# Editing a minibinder against UPF0179 protein GWN17_04280

The target is the archaeal UPF0179 protein GWN17_04280.

Target sequence: MTKKVTLVYNVFAKKGRKFIPISKSKACDECSMKNACIDNIKMGRLYKITDIRSKTHKCPITGEKVRVVEVTEPSLKLVTEINNEFVGSVKSFNPPNCDFDECSYKELCTNPPGIRKGNLLEITDISKKIDCKKRKRMFLIQAKRKS

Starting binder: MVEIQLANGEIEYEREMTAEEAEKIVDKLAEKYKKEGKKLAVGLFSGSKDDPDSIVRLFKFDN

All structures and changes in binding described here are computed predictions, not measurements.

## The binder's loops

Step 1 changes S to F at position 54, a binder loop residue that grazes the target's K18. The edit is predicted to diminish binding. F54 only brushes the target's R17 and K18, while binder R57 loses its packing on target I20 and I22. The ring probably disturbs its neighbors for little return.

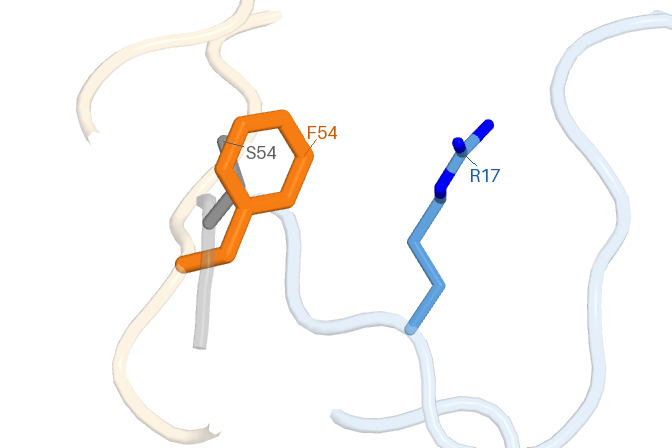
S to F at position 54 near target R17, with the old side chain gray, the new one orange and the target blue. In every panel, a dashed line is a polar contact in that particular model; only those that persist from model to model count as bonds in the text.

Step 2 returns to the starting design with A to M at position 7 and S to Y at position 54. Loop residue A7 rests on the target's Y9 and E64. Predicted affinity is far lower. No reliable pose emerges, so crowding by either larger side chain is only a guess.

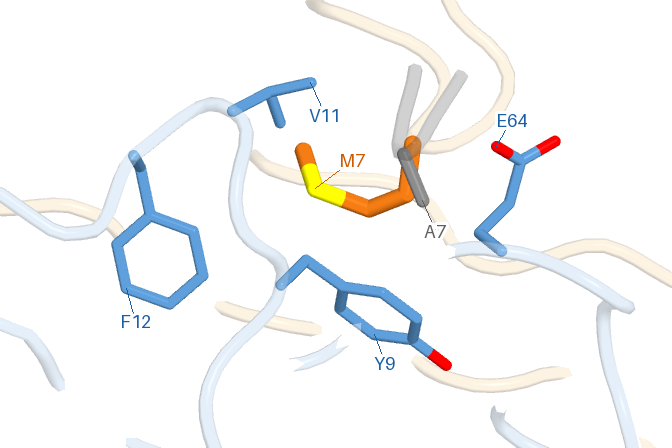
A to M at position 7, with target Y9, V11, F12 and E64.

## The paired strand and its surroundings

Step 3 makes L to H at position 58 and F to Y at position 59. Both lie in the binder's fourth strand, which pairs with the target through backbone hydrogen bonds. L58 contacts the target's F12 and F19, and F59 its I22. The variant is expected to be a stronger binder and becomes the incumbent. Those contacts persist, H58 also reaches target V8, and binder D51 and S54 gain backbone hydrogen bonds to target R17. Either edit could be responsible.

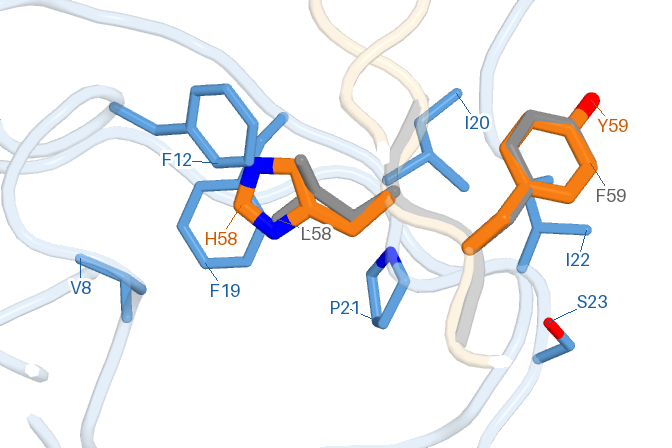
L to H at position 58 and F to Y at position 59, with target V8, F12, F19 and I22.

Step 4 combines K to R at position 39, F to Y at position 45 and D to N at position 51. The old residues touch the target at I61 and T62, at F12 and R17, and at R17, respectively. The trio is predicted to boost binding, and all three edits carry forward. R39 loses T62 and binder N8 picks up target E64, but the contacts explain little.

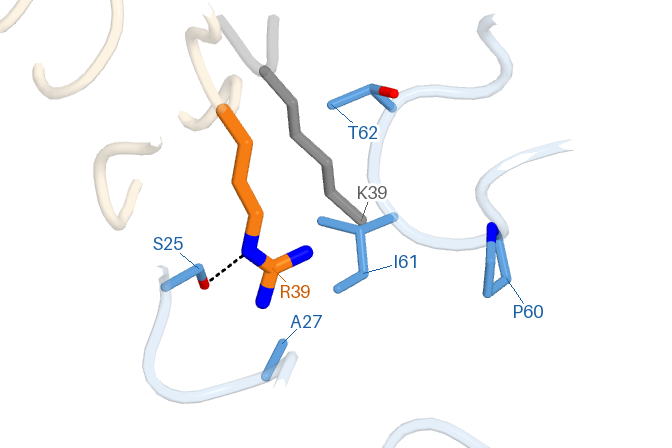
K to R at position 39, with target I61 and T62.

Step 5 tries R to N at position 39, where the loop lies against the target's I61. This is predicted to be neutral, and the incumbent stays. N39 keeps the packing and adds a hydrogen bond to I61's backbone, suggesting that a positive charge is dispensable here.

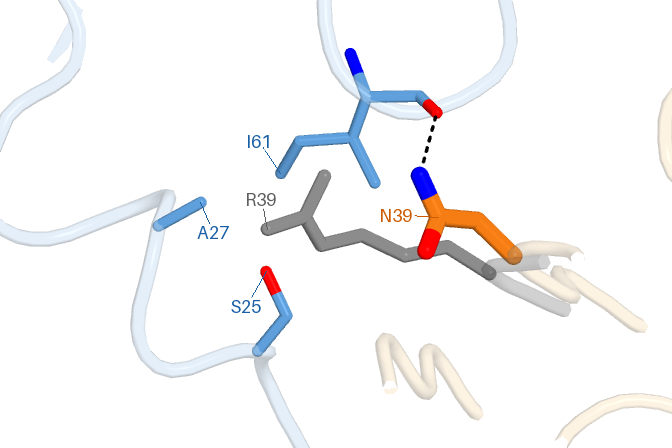
R to N at position 39, with target S25, A27 and I61.

Step 6 makes H to L at position 58, replacing the ring that touches the target's V8, F12 and F19. Predicted affinity is lower. Leucine misses V8, and the binder's N51 and S54 lose their bonds to target R17. This isolated reversal supports histidine, whose flat, polar ring may fit the site better than a branched hydrocarbon.

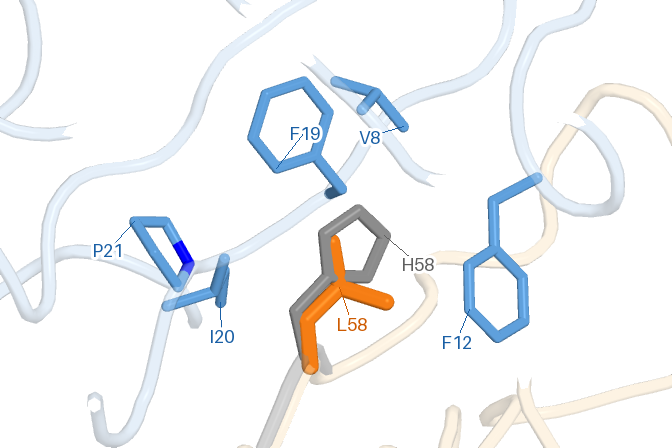
H to L at position 58, with target V8, F12 and F19.

Step 7 swaps I to L at position 55, a strand residue nestled among the target's K18, I20, L46 and P113. A weaker binder is expected. L55 trades L46 for F19, and binder R57 leaves target I20. The two side chains are isomers, so shape probably matters, as may isoleucine's preference for strands.

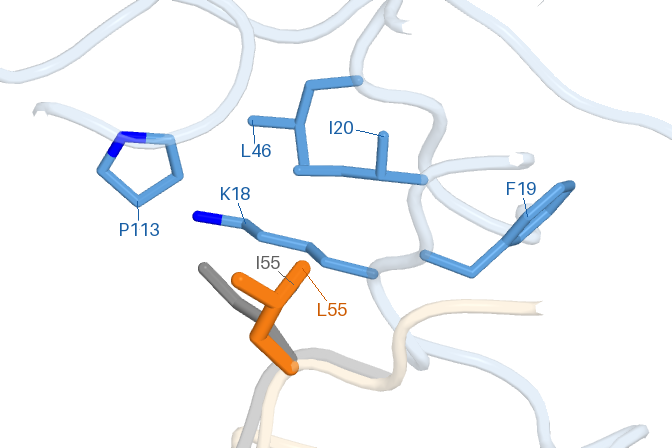
I to L at position 55, with target K18, F19, I20, L46 and P113.

Step 8 pairs V to M at position 56 with H to F at position 58. V56 leans on the target's R17, and H58 on V8, F12 and F19. The pair is predicted to be deleterious. M56 moves onto F12 and F19, while F58 shifts to Y9, F12 and P21. Backbone pairing survives, so the bulkier side chains may be competing for one surface.

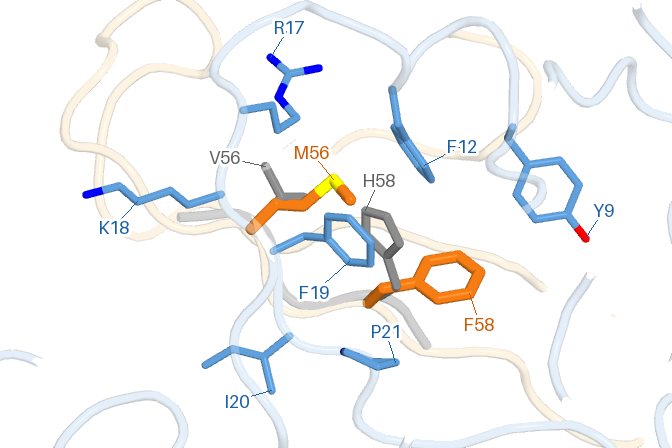
V to M at position 56 and H to F at position 58, with target Y9, F12, F19 and P21.

## The interface rim and the patch around target I20

Step 9 makes L to A at position 6, R to K at position 39 and D to V at position 50. L6 skims the target's V11 and F12, R39 meets I61, and D50 grazes K14. Predicted affinity falls sharply. The complex cannot be placed confidently. Earlier designs accommodate K39, so suspicion falls more on the other two edits.

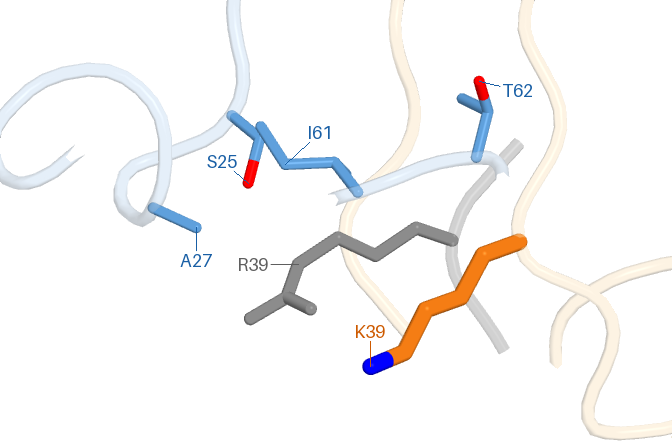
R to K at position 39, with target I61 and T62.

Step 10 changes I to N at position 55, in the patch formed by the target's K18, I20, L46 and P113. This is predicted to diminish binding greatly. No dependable pose remains, plausibly because a polar amide is a poor partner for this largely hydrophobic surface.

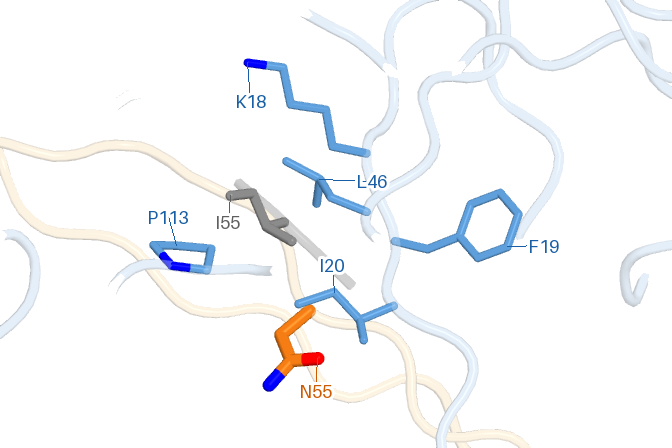
I to N at position 55, with target K18, I20, L46 and P113.

Step 11 introduces G to D at position 43, K to L at position 49 and H to A at position 58. G43 lies near the target's F12, K49 makes a backbone hydrogen bond to R17, and H58 covers V8, F12 and F19. The result is expected to be a much weaker binder. L49 packs against F12 and R17, but A58 loses its packing and its bond to target S23, and D43 puts a charge beside F12. Any of these could contribute.

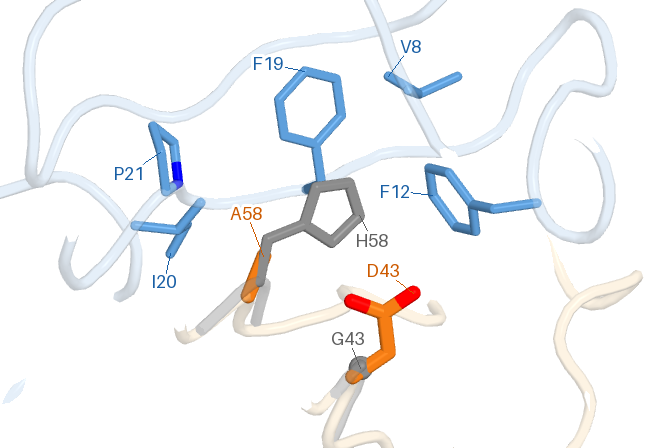
H to A at position 58 and G to D at position 43, with target V8, F12 and F19.

Step 12 makes Q to F at position 5 and P to H at position 52. Q5 sits on the target's V11 and F12, while P52 brushes G16 and R17. The edits are predicted to be strongly deleterious. The pose is uncertain, though losing proline may loosen the binder's loop.

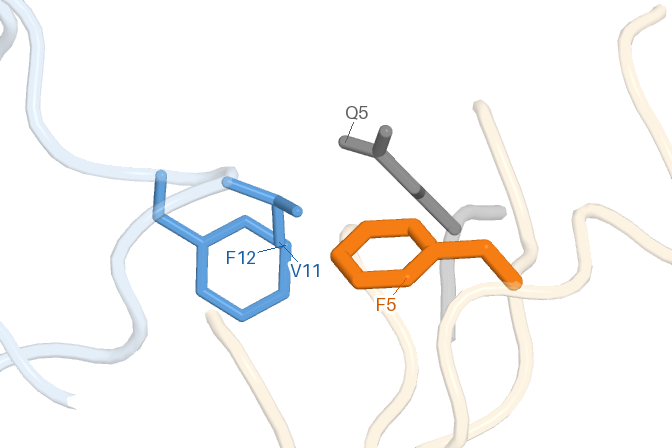
Q to F at position 5, laid onto the incumbent's pose, with target V11 and F12.

Step 13 tries N to L at position 8 and D to S at position 50, loop residues touching the target's E64 and, faintly, K14. Predicted affinity is much lower. There is no trustworthy pose to explain why, although asparagine and aspartate often stabilize turns.

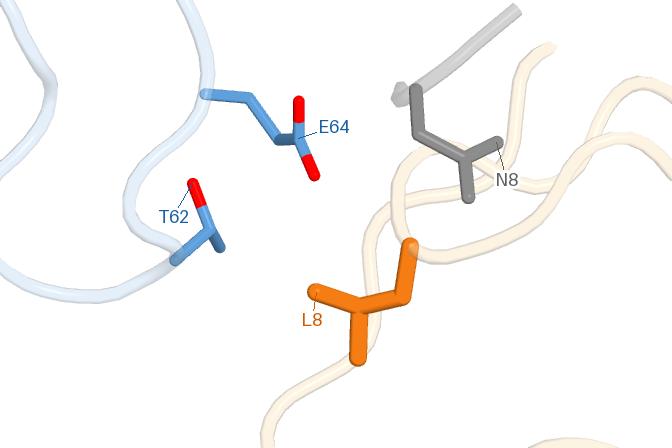
N to L at position 8, laid onto the incumbent's pose, with target T62 and E64.

## The strand face toward target I20 and I22

Step 14 makes I to F at position 55 and Y to H at position 59. I55 occupies the patch that includes target L46, and Y59 lies on target I22. A far weaker binder is expected. H59 retains I22, but F55 misses L46, as leucine did, and binder N51 and S54 lose their bonds to target R17. Poor fit at position 55 is plausible but not isolated.

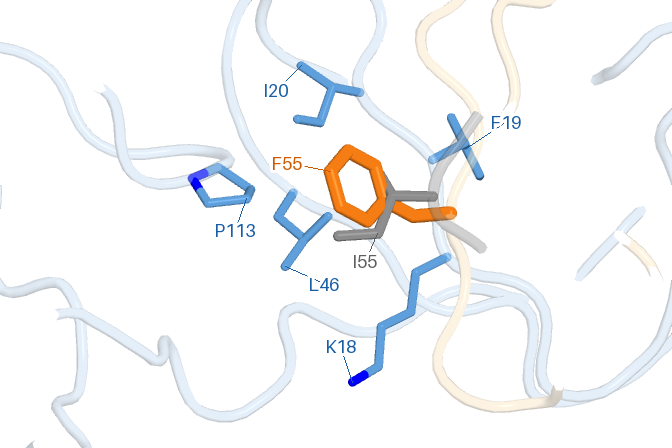
I to F at position 55, with target K18, I20, L46 and P113.

Step 15 combines L to F at position 6, which skims the target's V11 and F12, with Y to L at position 59, over its I22. Together they are predicted to diminish binding substantially. L59 still touches I22, F6 grazes only V11, and binder K60 loses its backbone pairing with target S23. The strand's end may be fraying.

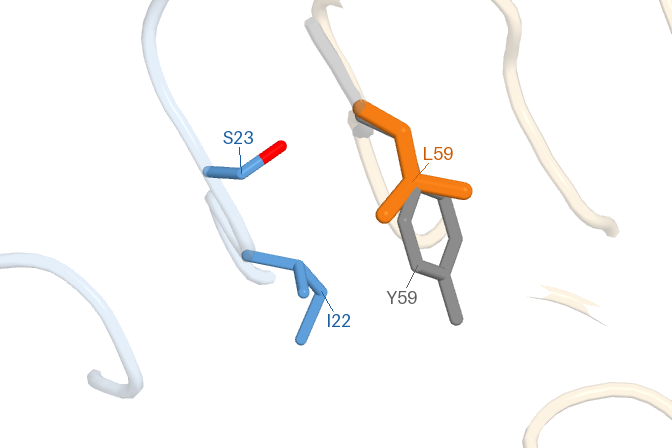
Y to L at position 59, with target I22 and S23.

Step 16 makes Q to F at position 5 and R to H at position 57. Q5 contacts the target's V11 and F12, and R57 spans I20 and I22. Predicted affinity drops steeply. F5 keeps its partners, but H57 reaches only I20 and binder H58 loses its packing, which may account for the decline.

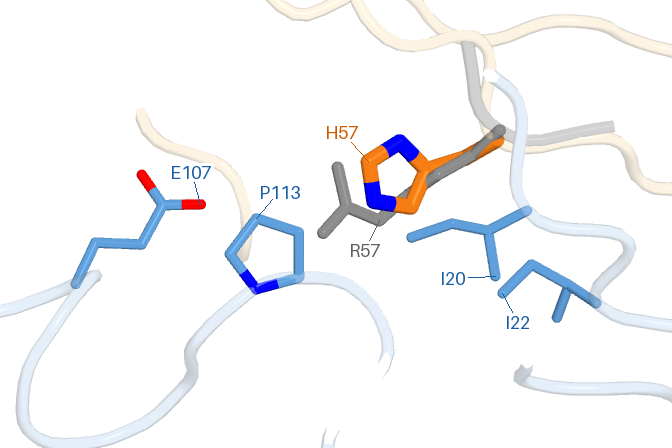
R to H at position 57, with target I20, I22 and E107.

Step 17 tries Y to I at position 45 and R to V at position 57, which cover the target's F12 and R17, and its I20 and I22, respectively. This is predicted to be highly deleterious. No convincing pose results; the shorter side chains may leave both surfaces uncovered.

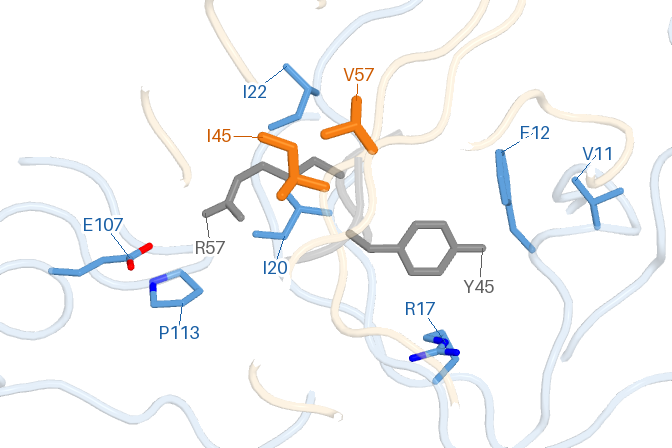
Y to I at position 45 and R to V at position 57, laid onto the incumbent's pose, with target F12, R17, I20 and I22.

## Around target I61 and T62

Step 18 changes R to P at position 39, against the target's I61. The edit is predicted to be beneficial and joins the incumbent. P39 contacts both I61 and T62, and binder K60 regains a hydrogen bond to target Y9. Lysine at position 39 also touched both residues, so proline's contribution may be to stiffen the loop.

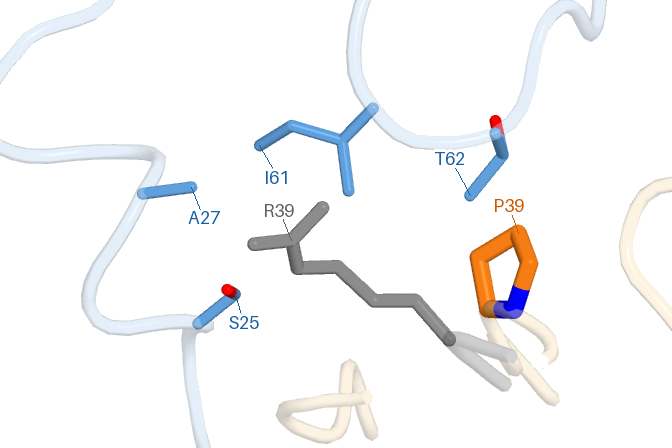
R to P at position 39, with target I61 and T62.

Step 19 makes K to P at position 49, V to M at position 56 and K to F at position 60. K49 and V56 meet the target's R17; K60 bonds to its Y9 and S23 and packs against Y9, K24, S25 and C28. Predicted affinity is lower. P49 has no stable contact, M56 adds F12, and F60 turns toward I61 and T62, giving up Y9 and the backbone pairing with S23. Lost hydrogen bonds probably outweigh the new packing.

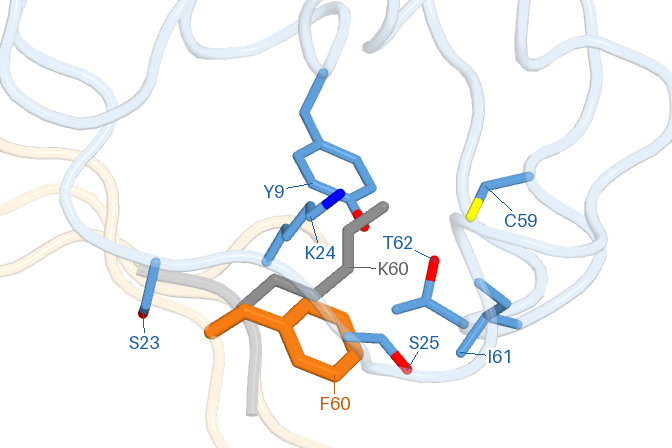
K to F at position 60, with target Y9, S23, I61 and T62.

## The whole complex

The best design comes from step 18 and carries P39, Y45, N51, H58 and Y59. Its modelled interface is confident, and it is expected to be a far stronger binder than the starting design.

Final binder: MVEIQLANGEIEYEREMTAEEAEKIVDKLAEKYKKEGKPLAVGLYSGSKDNPDSIVRHYKFDN

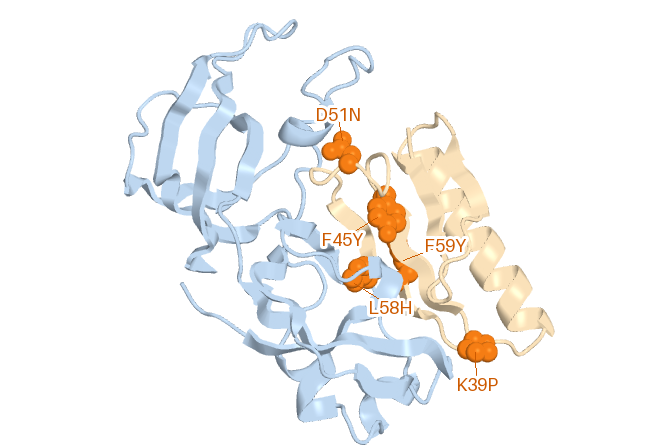
The final complex, with the target pale blue, the binder pale orange and side chains that differ from the start as orange spheres.

## What this target wants

The predictions favor a binder strand, positions 55 to 60, whose backbone pairs with the target's K18, I20, I22 and S23. Single edits give the clearest guidance: isoleucine at 55 for the patch around target I20 and L46, histidine at 58 against target V8, F12 and F19, and proline at 39 beside target I61.

Combined edits suggest, less firmly, keeping a compact V56, a long R57 that spans target I20 and I22 and forms a salt bridge with E107, aromatic rings at 45 and 59, and K60 for target Y9. The binder's loop from 49 to 54 appears best left able to hydrogen-bond to target R17.

The predictions disfavor a bulky ring at 54, a polar or differently shaped residue at 55, and extra hydrophobic bulk that comes at the expense of existing hydrogen bonds.